Editing a nanobody against a carboxypeptidase regulatory-like domain

The nanobody covers a patch of beta strands and adjoining loops on a carboxypeptidase regulatory-like domain-containing protein from an Actinomycetes bacterium. This surface mixes valines and a tryptophan with charged and polar side chains and accessible backbone. All the structures here, and every verdict on what an edit does to binding, come from computation rather than measurement.

Target sequence: MTKLVGRVTVHGGEKVAETAVVELHNSVGDVVDQVQVDADGRYTYHLAPGSWSLNIWDAHGHRGKAEVELAEGDEKSCDIDLKEPEGGH

Starting nanobody: QVQLVESGGGLVQAGGSLRLSCAASGRTSSISLMGWFRQAPGKEREFVAAIYRLVDITYYADSVKGRFTISRDNAKNTVYLQMNSLKPEDTAVYYCAAMTSAGYYGNSDDYDYWGQGTQVTVSS

Here is the predicted structure of the unmutated complex.
């Protein structure tokens, strides 16, 4: 079992992303969990070892992504700063 | 691939209630969020309500807040829209939509899958 923690911010780390939802994807792309960050912008997941992806967005349209690899017994920190969406093509 | 089928639309008098359902099938494990949009004749499609699949967070358009309630039954892969205190201006085709990529709940372009729509008509 592993532990993944982190903090979600906006504006280059200047503000916490208090409305953010951190979405957990497994290696085959299933959405396996979703959690809203706490008042300090923090989230926690307890995970099996393996490859995991995070998609994060807030109620204002800011977005972020991360990929993490977790080995047996790992505790990792993954802080994410959300950005404005890029324009479409 | 995800398929969405709406049901529950119809004709109702002002002040009345309807409950819409949206049943999802296919690769429903890829769904992040489901929502309802509506489109009246001559108007652009507008956001109504959304709910995350795995966390109890909902969003509502200001025009329906307090009158409409979105809910889900994950065992049935179904989302509901309970519409109370209906007004003639609620008359529209209501569409169910699903988001499978990170996006903004209020932007219809961020939803990847759409149902056929169900007509709701509110008479005075």
């Amino acid at each position: 079992m592993t532990k993944l923690v982190g903090r979600v911010t906006v504006h280059g780390g200047e503000k916490v992303a208090e409305t953010a939802v951190v979405e957990l994807h497994n290696s085959v792309g299933d959405v396996v969990d979703q959690v809203q960050v706490d008042a300090d912008g923090r989230y926690t997941y307890h995970l099996a070892p393996g490859s995991w992806s995070l998609n994060i967005w807030d109620a204002h349209g800011h977005r972020g992504k991360a990929e993490v690899e977790l080995a047996e017994g790992d505790e990792k920190s993954c802080d994410i700063d959300l950005k404005e969406p890029e324009g479409g093509h | 691939q995800v398929q969405l089928v709406e049901s529950g639309g119809g004709l109702v008098q002002a002040g009345g209630s309807l409950r819409l359902s949206c049943a999802a099938s296919g690769r429903t494990s890829s769904i992040s969020l489901m929502g309802w949009f509506r489109q009246a004749p001559g108007k652009e499609r507008e956001f109504v309500a959304a709910i995350y699949r795995l966390v109890d967070i909902t969003y509502y358009a200001d025009s329906v807040k307090g009158r409409f309630t979105i809910s889900r039954d994950n065992a049935k892969n179904t989302v509901y829209l309970q519409m109370n205190s209906l007004k003639p201006e609620d008359t529209a085709v209501y569409y169910c939509a699903a988001m499978t990529s990170a996006g903004y709940y209020g932007n219809s372009d961020d939803y990847d899958y759409w149902g056929q729509g169900t007509q709701v008509t509110v008479s005075s």

Residues are numbered sequentially along each chain, without an antibody numbering scheme, and belong to the nanobody unless marked as the target's. Each candidate is made from the best design so far, called the parent sequence, and compared with it.

1. What does Y52Q+L54F do in CDR2? Tyr52 lies against target Val21, Gln34 and Trp57 and hydrogen-bonds to the tryptophan, while Leu54 covers target Val31 through Gln34. The pair is predicted to weaken binding and is dropped. Gln52 bonds to target Gln34 but gives up the tryptophan bond, Phe54 misses target Val32, and Arg53 loses its bond to the target backbone. A polar residue may suit position 52 poorly, or the ring at 54 may shift the loop.

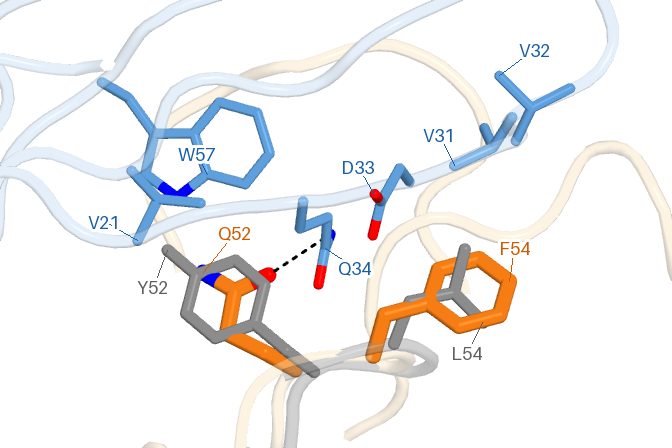
Y52Q+L54F beside target Val21, Val31 to Gln34 and Trp57, with old side chains gray, new ones orange and target residues blue. The close-ups each come from a single predicted structure, whose polar contacts are dashed; some don't hold up in repeat predictions, and the text doesn't count them.

2. How does R27K+Y59D fare? Arg27 forms a salt bridge with target Asp30 and bonds to the backbone of target Val28; Tyr59 rests on target Ala59. Predicted affinity is about unchanged, and the parent sequence stays. Neither Lys27 nor Asp59 keeps a lasting contact, which suggests that the original interactions contribute little.

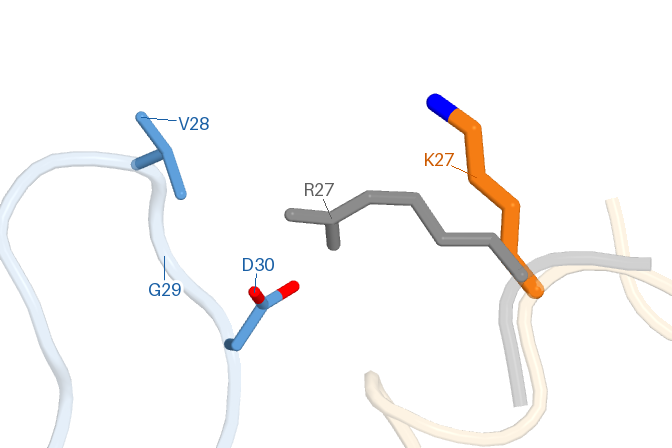
R27K next to target Val28, Gly29 and Asp30.

3. What happens when I31W+G103F adds aromatic rings? Ile31 only grazes target Val31, as Gly103 does target Trp57 and Arg63. The candidate ranks worse and is set aside. Trp31 gains nothing, and although Phe103 leans on target Arg63, Ser32 comes away from target Trp57 and Tyr104 from target Ala59 and His60. The rings may cost their neighbors more than they add.

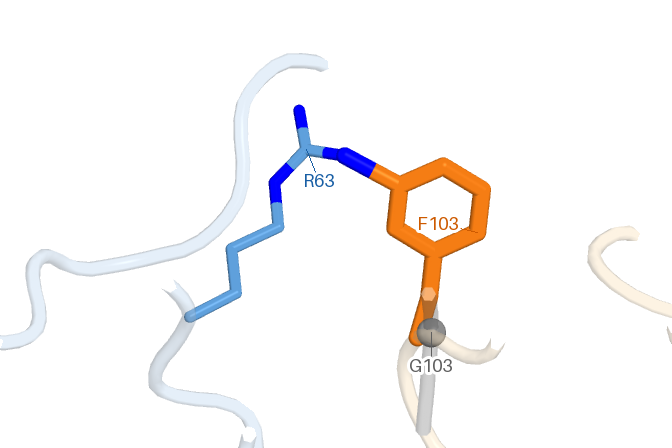
G103F with target Arg63.

4. What comes of R53L+Y104N? Arg53 bonds through its side chain to the backbone of target Val31, and through its own backbone to target Gln34. Tyr104 lies along target Ala59, His60 and Gly61. Predicted affinity falls, so neither edit is kept. Leu53 merely brushes target Gln34, and Asn104 finds no stable partner. Leucine's side chain cannot donate hydrogen bonds, a plausible cause, though the lost tyrosine packing may also matter.

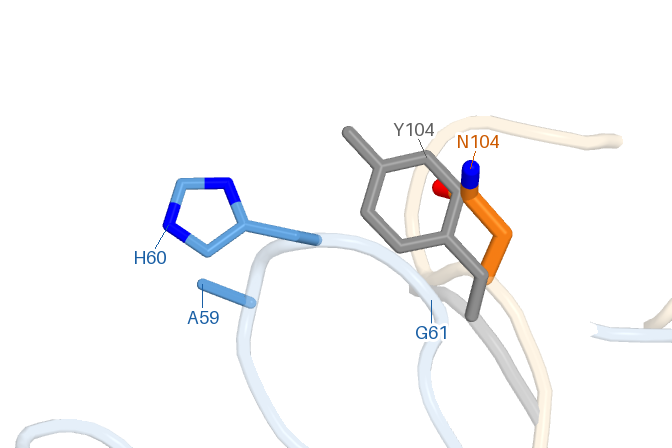
Y104N beside target Ala59, His60 and Gly61.

5. Where does R27P+S29T+V55F rank? Arg27 engages target Val28 and Asp30, Ser29 bonds to target Asp30 and pairs backbones with target Val31, and Val55 touches target Gln34. It scores far below the parent sequence and is discarded. No reliable binding arrangement emerges, so contacts cannot explain the drop. Proline could distort CDR1, but the other edits are not cleared.

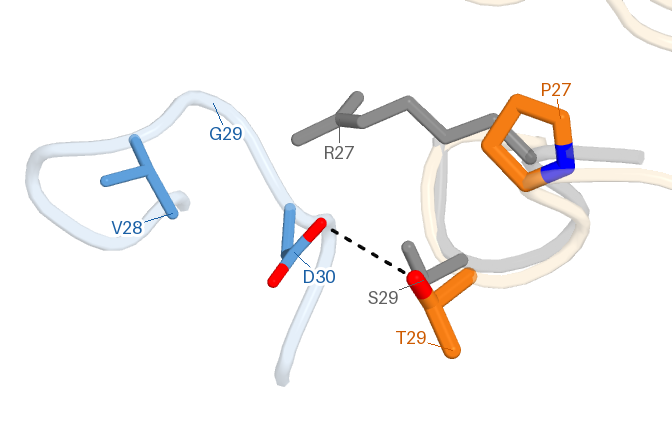
R27P+S29T near target Val28, Gly29 and Asp30.

6. What if S32H+A102V enlarges small side chains? Ser32 bonds to target Glu23 and Gln34 and touches target Trp57. Ala102 sits on target Asn55 and Trp57, its backbone bonded to target Arg63. The edits are predicted to diminish binding sharply and are not kept. His32 retains the serine's partners, but Val102 loses target Trp57 and Arg63 and now reaches target Lys65. Crowding around the target tryptophan is a likely reason.

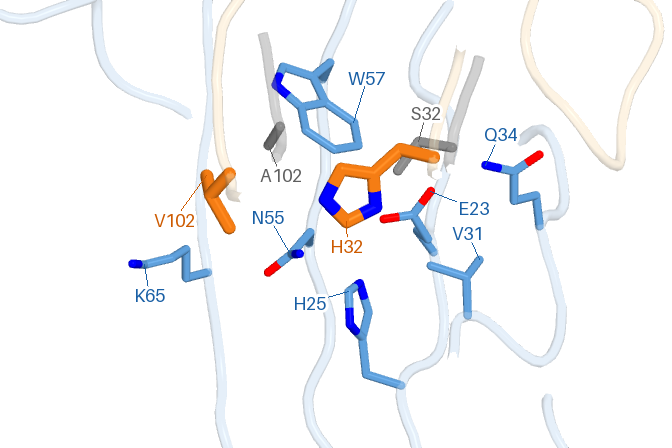
S32H+A102V among target Glu23, Val31, Gln34, Asn55, Trp57 and Lys65.

7. How does the interface respond to L54N+Y105F? Leu54 spans target Val31 through Gln34, and Tyr105 meets target Ala59. This candidate ranks far worse, leaving the parent sequence in place. Phe105 preserves the tyrosine's contact, whereas Asn54 holds only target Gln34. Although the edits come together, that contrast points to the loss of leucine's nonpolar cover over the strand.

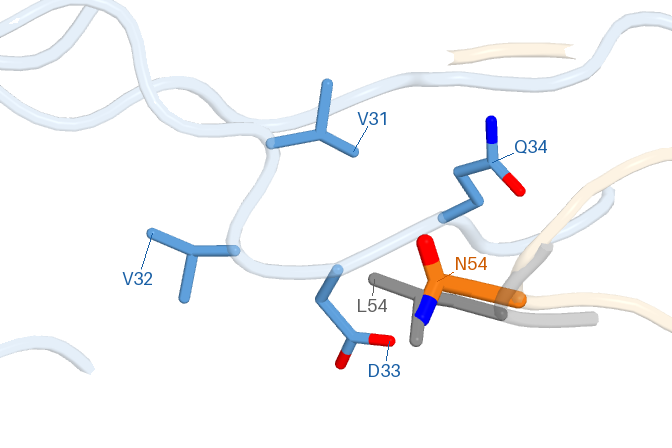
L54N alongside target Val31, Val32, Asp33 and Gln34.

8. What is the effect of I31M+D110I? Ile31 scarcely reaches target Val31, while Asp110 makes a salt bridge with target Arg63. The candidate scores about level with the parent sequence, which is retained. Met31 is just as peripheral, and Ile110 has no regular partner. The salt bridge appears dispensable, although a new bond from Ser32 to target Gln34 may partly compensate.

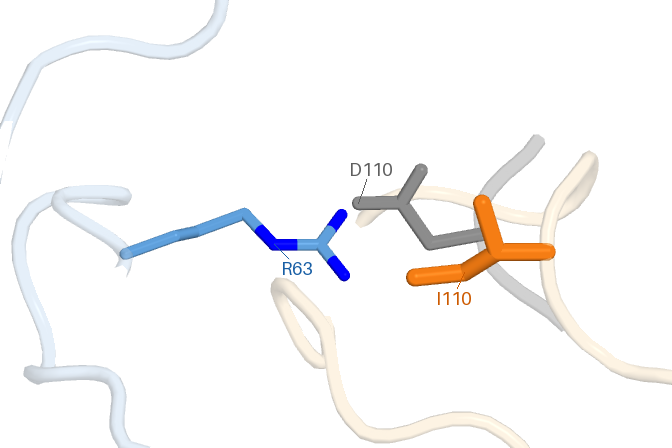
D110I with target Arg63.

9. How does R27H+S32Y compare? Arg27 holds target Val28 and Asp30, and Ser32 sits among target Glu23, Gln34 and Trp57. Predicted affinity falls steeply, and the edits are dropped. The modelled complex is too uncertain to read contacts from. Since Arg27 was replaced with little effect in candidate 2, suspicion rests mainly on a tyrosine too large for the serine's space.

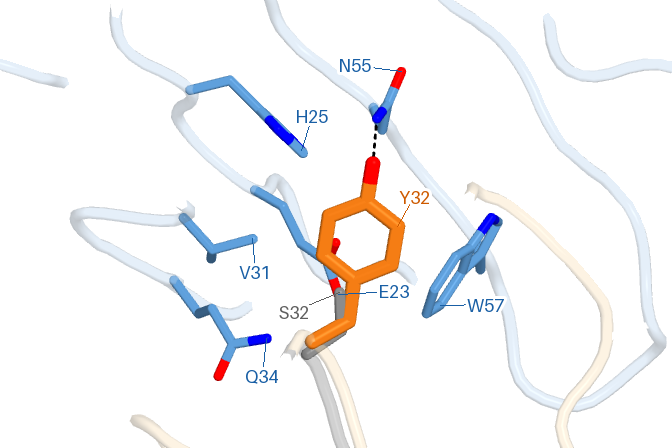
S32Y among target Glu23, His25, Val31, Gln34, Asn55 and Trp57.

10. What does S32D+I57M bring? Ser32 bonds to target Glu23 through its hydroxyl, and Ile57 rests against target Gln36. The pair is predicted to weaken binding greatly and goes no further. The nanobody cannot be placed with confidence, so any explanation rests on chemistry alone: aspartate would put a negative charge beside the target's glutamate, which should repel it.

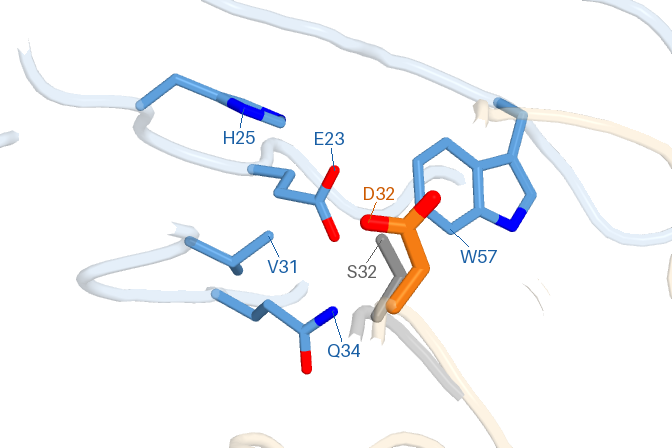
S32D near target Glu23, His25, Val31, Gln34 and Trp57.

11. What follows from S101A+A102G+D110N in CDR3? Ser101 has no consistent contact, Ala102 touches target Asn55, Trp57 and Arg63, and Asp110 pairs with that same arginine. These edits are predicted to strengthen binding, and the candidate becomes the parent sequence. The backbone of Ala101 now bonds to target Asn55 and Arg63, Gly102 keeps the backbone bond to target Arg63, and Asn110 skims target His89. Glycine may let the loop settle closer, but no edit can be credited alone.

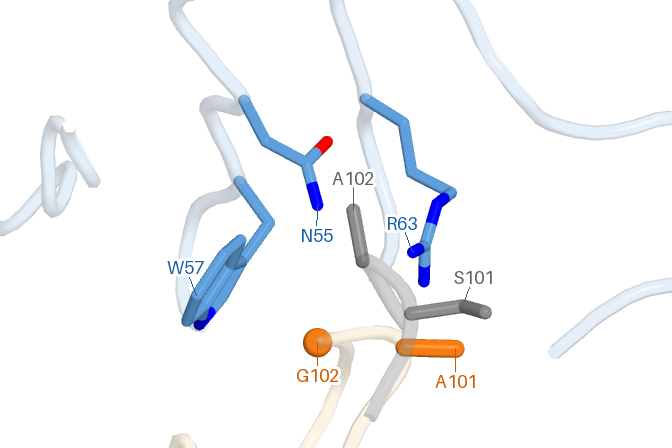
S101A+A102G beside target Asn55, Trp57 and Arg63.

12. Where does S32A+Y104K land? In this parent sequence, Ser32 bonds to target Glu23 and Gln34, and Tyr104 touches target Ala59. The ranking hardly moves, so the edits are not adopted. Ala32 loses the bond to target Glu23 but meets target Trp57, while Lys104 lies on target His60 and Gly61 and pairs backbones with target His89. Alanine may be small enough to fit, or a loss and a gain may cancel.

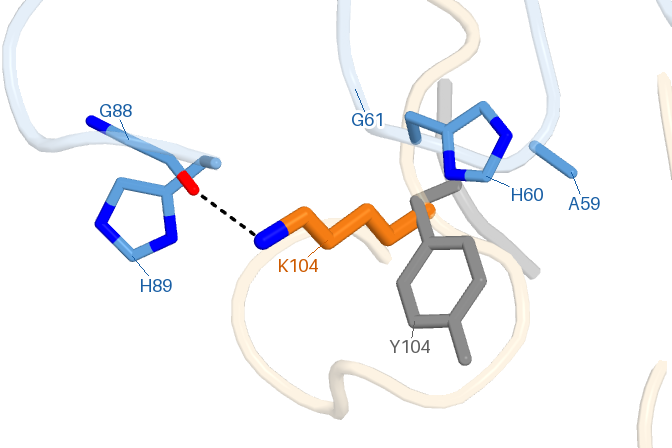
Y104K with target Ala59, His60, Gly61, Gly88 and His89.

13. What happens with the adjacent tyrosines of R53Y+L54Y? Arg53 bonds to target Val31 and Gln34, and Leu54 lies over the same stretch. The candidate scores below the parent sequence and is dropped. Tyr53 loses the bond to the backbone of target Val31, but Tyr54 supplies one and keeps the leucine's partners. The contacts therefore do not readily explain the result.

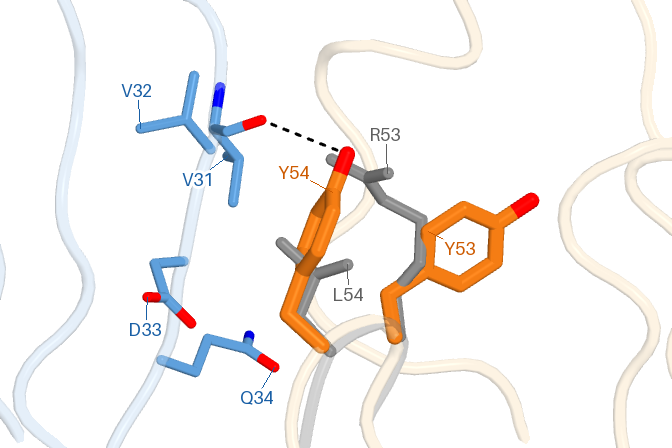
R53Y+L54Y along target Val31 to Gln34.

14. What does S29N+Y104K change? Ser29 bonds to target Asp30 and pairs backbones with target Val31; Tyr104 rests on target Ala59. Predicted affinity rises, and both edits enter the parent sequence. Asn29 keeps the backbone pairing and touches target Asp30 without a hydrogen bond, while Lys104 only brushes target Ala59 to Gly61 and His89. The contacts offer no clear reason for the gain, and candidate 12 does not isolate Y104K because it also alters Ser32.

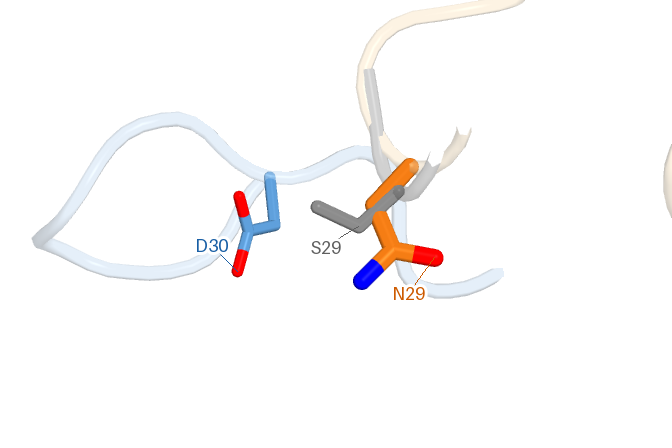
S29N next to target Asp30.

15. How does S32Y+G102S turn out? Ser32 contacts target Glu23, Gln34 and Trp57, and the backbone of Gly102 bonds to target Arg63. The candidate ranks far worse and is discarded. As in candidate 9, a design with Tyr32 yields no dependable complex. The repetition supports a size limit at 32, though adding a side chain at 102 may contribute.

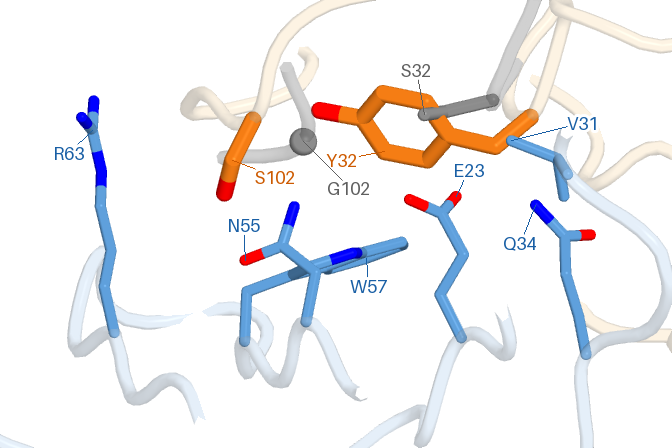
S32Y+G102S among target Glu23, Val31, Gln34, Asn55, Trp57 and Arg63.

16. What results from N29M+L54V+V55Q? Asn29 meets target Asp30 and Val31, Leu54 covers target Val31 through Gln34, and Val55 touches target Gln34. The combination is predicted to diminish binding substantially and is not kept. Met29 preserves its contacts and Gln55 gains a bond to the target backbone, but Val54 no longer reaches target Val31 or Val32. The backbones at 53 and 54 also lose their bonds to target Gln34, suggesting that the shorter, beta-branched valine helps unseat CDR2.

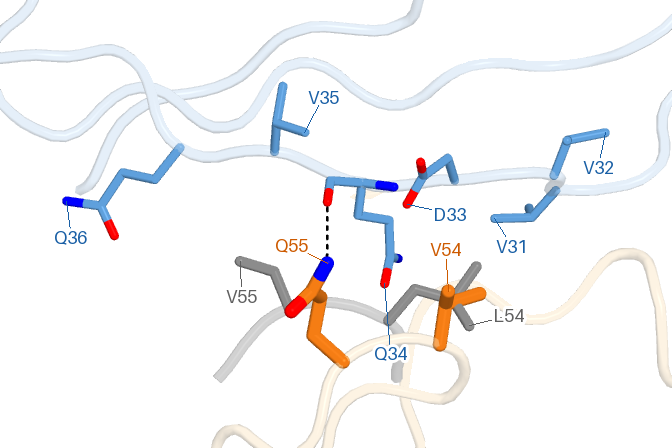
L54V+V55Q alongside target Val31 to Gln36.

17. How does Y52V+G103R fare? Tyr52 contacts target Val21, Gln34 and Trp57, and both it and the backbone of Gly103 bond to that tryptophan. The pair is predicted to boost binding and is carried forward. Val52 touches only target Trp57, and Arg103 lies against target Arg63 despite their like charges. Ala101 loses its backbone bonds, but new bonds link Gly102 to target Glu23, Ser32 to target Gln34 and Arg27 to target Val28. A smaller nonpolar residue at 52 may let the loops reseat, and arginines can stack, but the contributions cannot be separated.

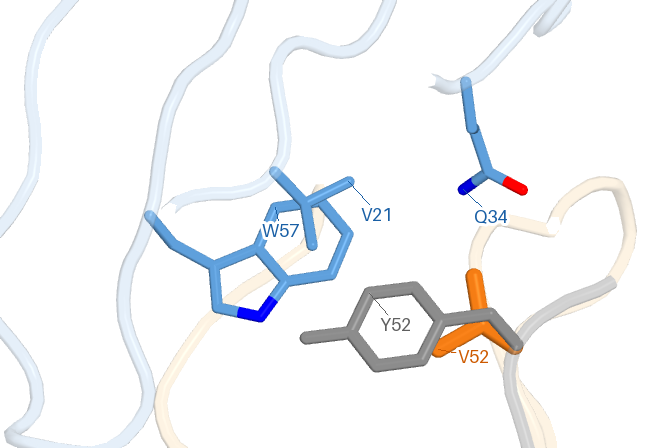
Y52V beside target Val21, Gln34 and Trp57.

18. What does S32A+R53W+G102A do? Ser32 bonds to target Glu23 and Gln34, Arg53 to target Val31 and Gln34, and the backbone of Gly102 to target Glu23 and Asn55. Predicted affinity falls a long way, and the parent sequence stands. Ala32 keeps only its backbone bond, Trp53 hardly meets target Gln34, and Ala102 trades the glycine's bonds for contact with target Trp57. Losing hydrogen bonds across all the CDRs at once probably explains the drop.

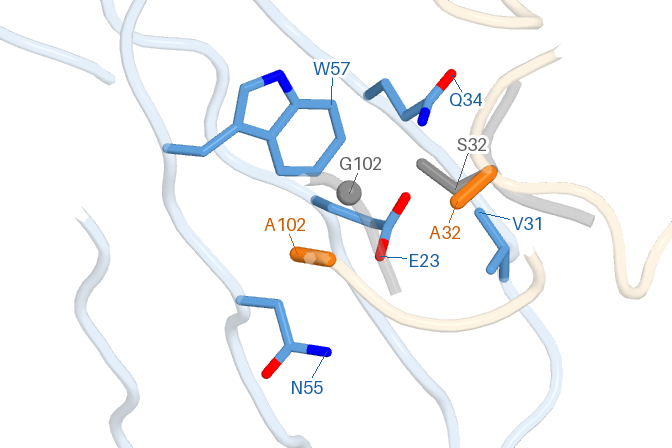
S32A+G102A among target Glu23, Val31, Gln34, Asn55 and Trp57.

The best design overall is candidate 17, which carries S29N+Y52V+S101A+A102G+G103R+Y104K+D110N. It ranks far better than the starting nanobody, and its interface is predicted with confidence.

Final nanobody: QVQLVESGGGLVQAGGSLRLSCAASGRTNSISLMGWFRQAPGKEREFVAAIVRLVDITYYADSVKGRFTISRDNAKNTVYLQMNSLKPEDTAVYYCAAMTAGRKYGNSDNYDYWGQGTQVTVSS

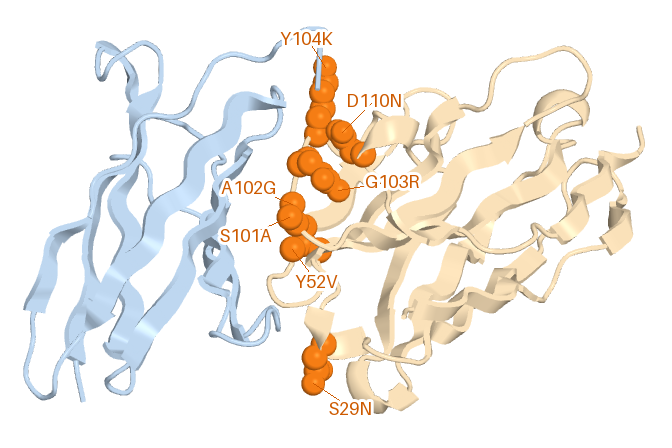
The whole final complex, with the target pale blue, the nanobody pale orange and side chains that differ from the start as orange spheres.

What does this target want from a binder? The predictions favor a hold on target Val31 through Gln34, built on backbone hydrogen bonds from nanobody positions 29, 32, 53 and 54. Arginine at 53 adds a bond to the target backbone, and leucine at 54 supplies nonpolar cover. Near target Glu23, Asn55 and Trp57 they favor small residues: serine at 32, glycine at 102 and a compact valine at 52. Asn29, Ala101, Arg103, Lys104 and Asn110 also belong to the favored design, though like Val52 and Gly102 they were only tested alongside other edits.

The salt bridges at 27 and 110 and the contact at 59 appear less important. The predictions argue against bulk or negative charge at 32, larger residues at 102, leucine or aromatic rings at 53, and shorter, polar or aromatic replacements for Leu54.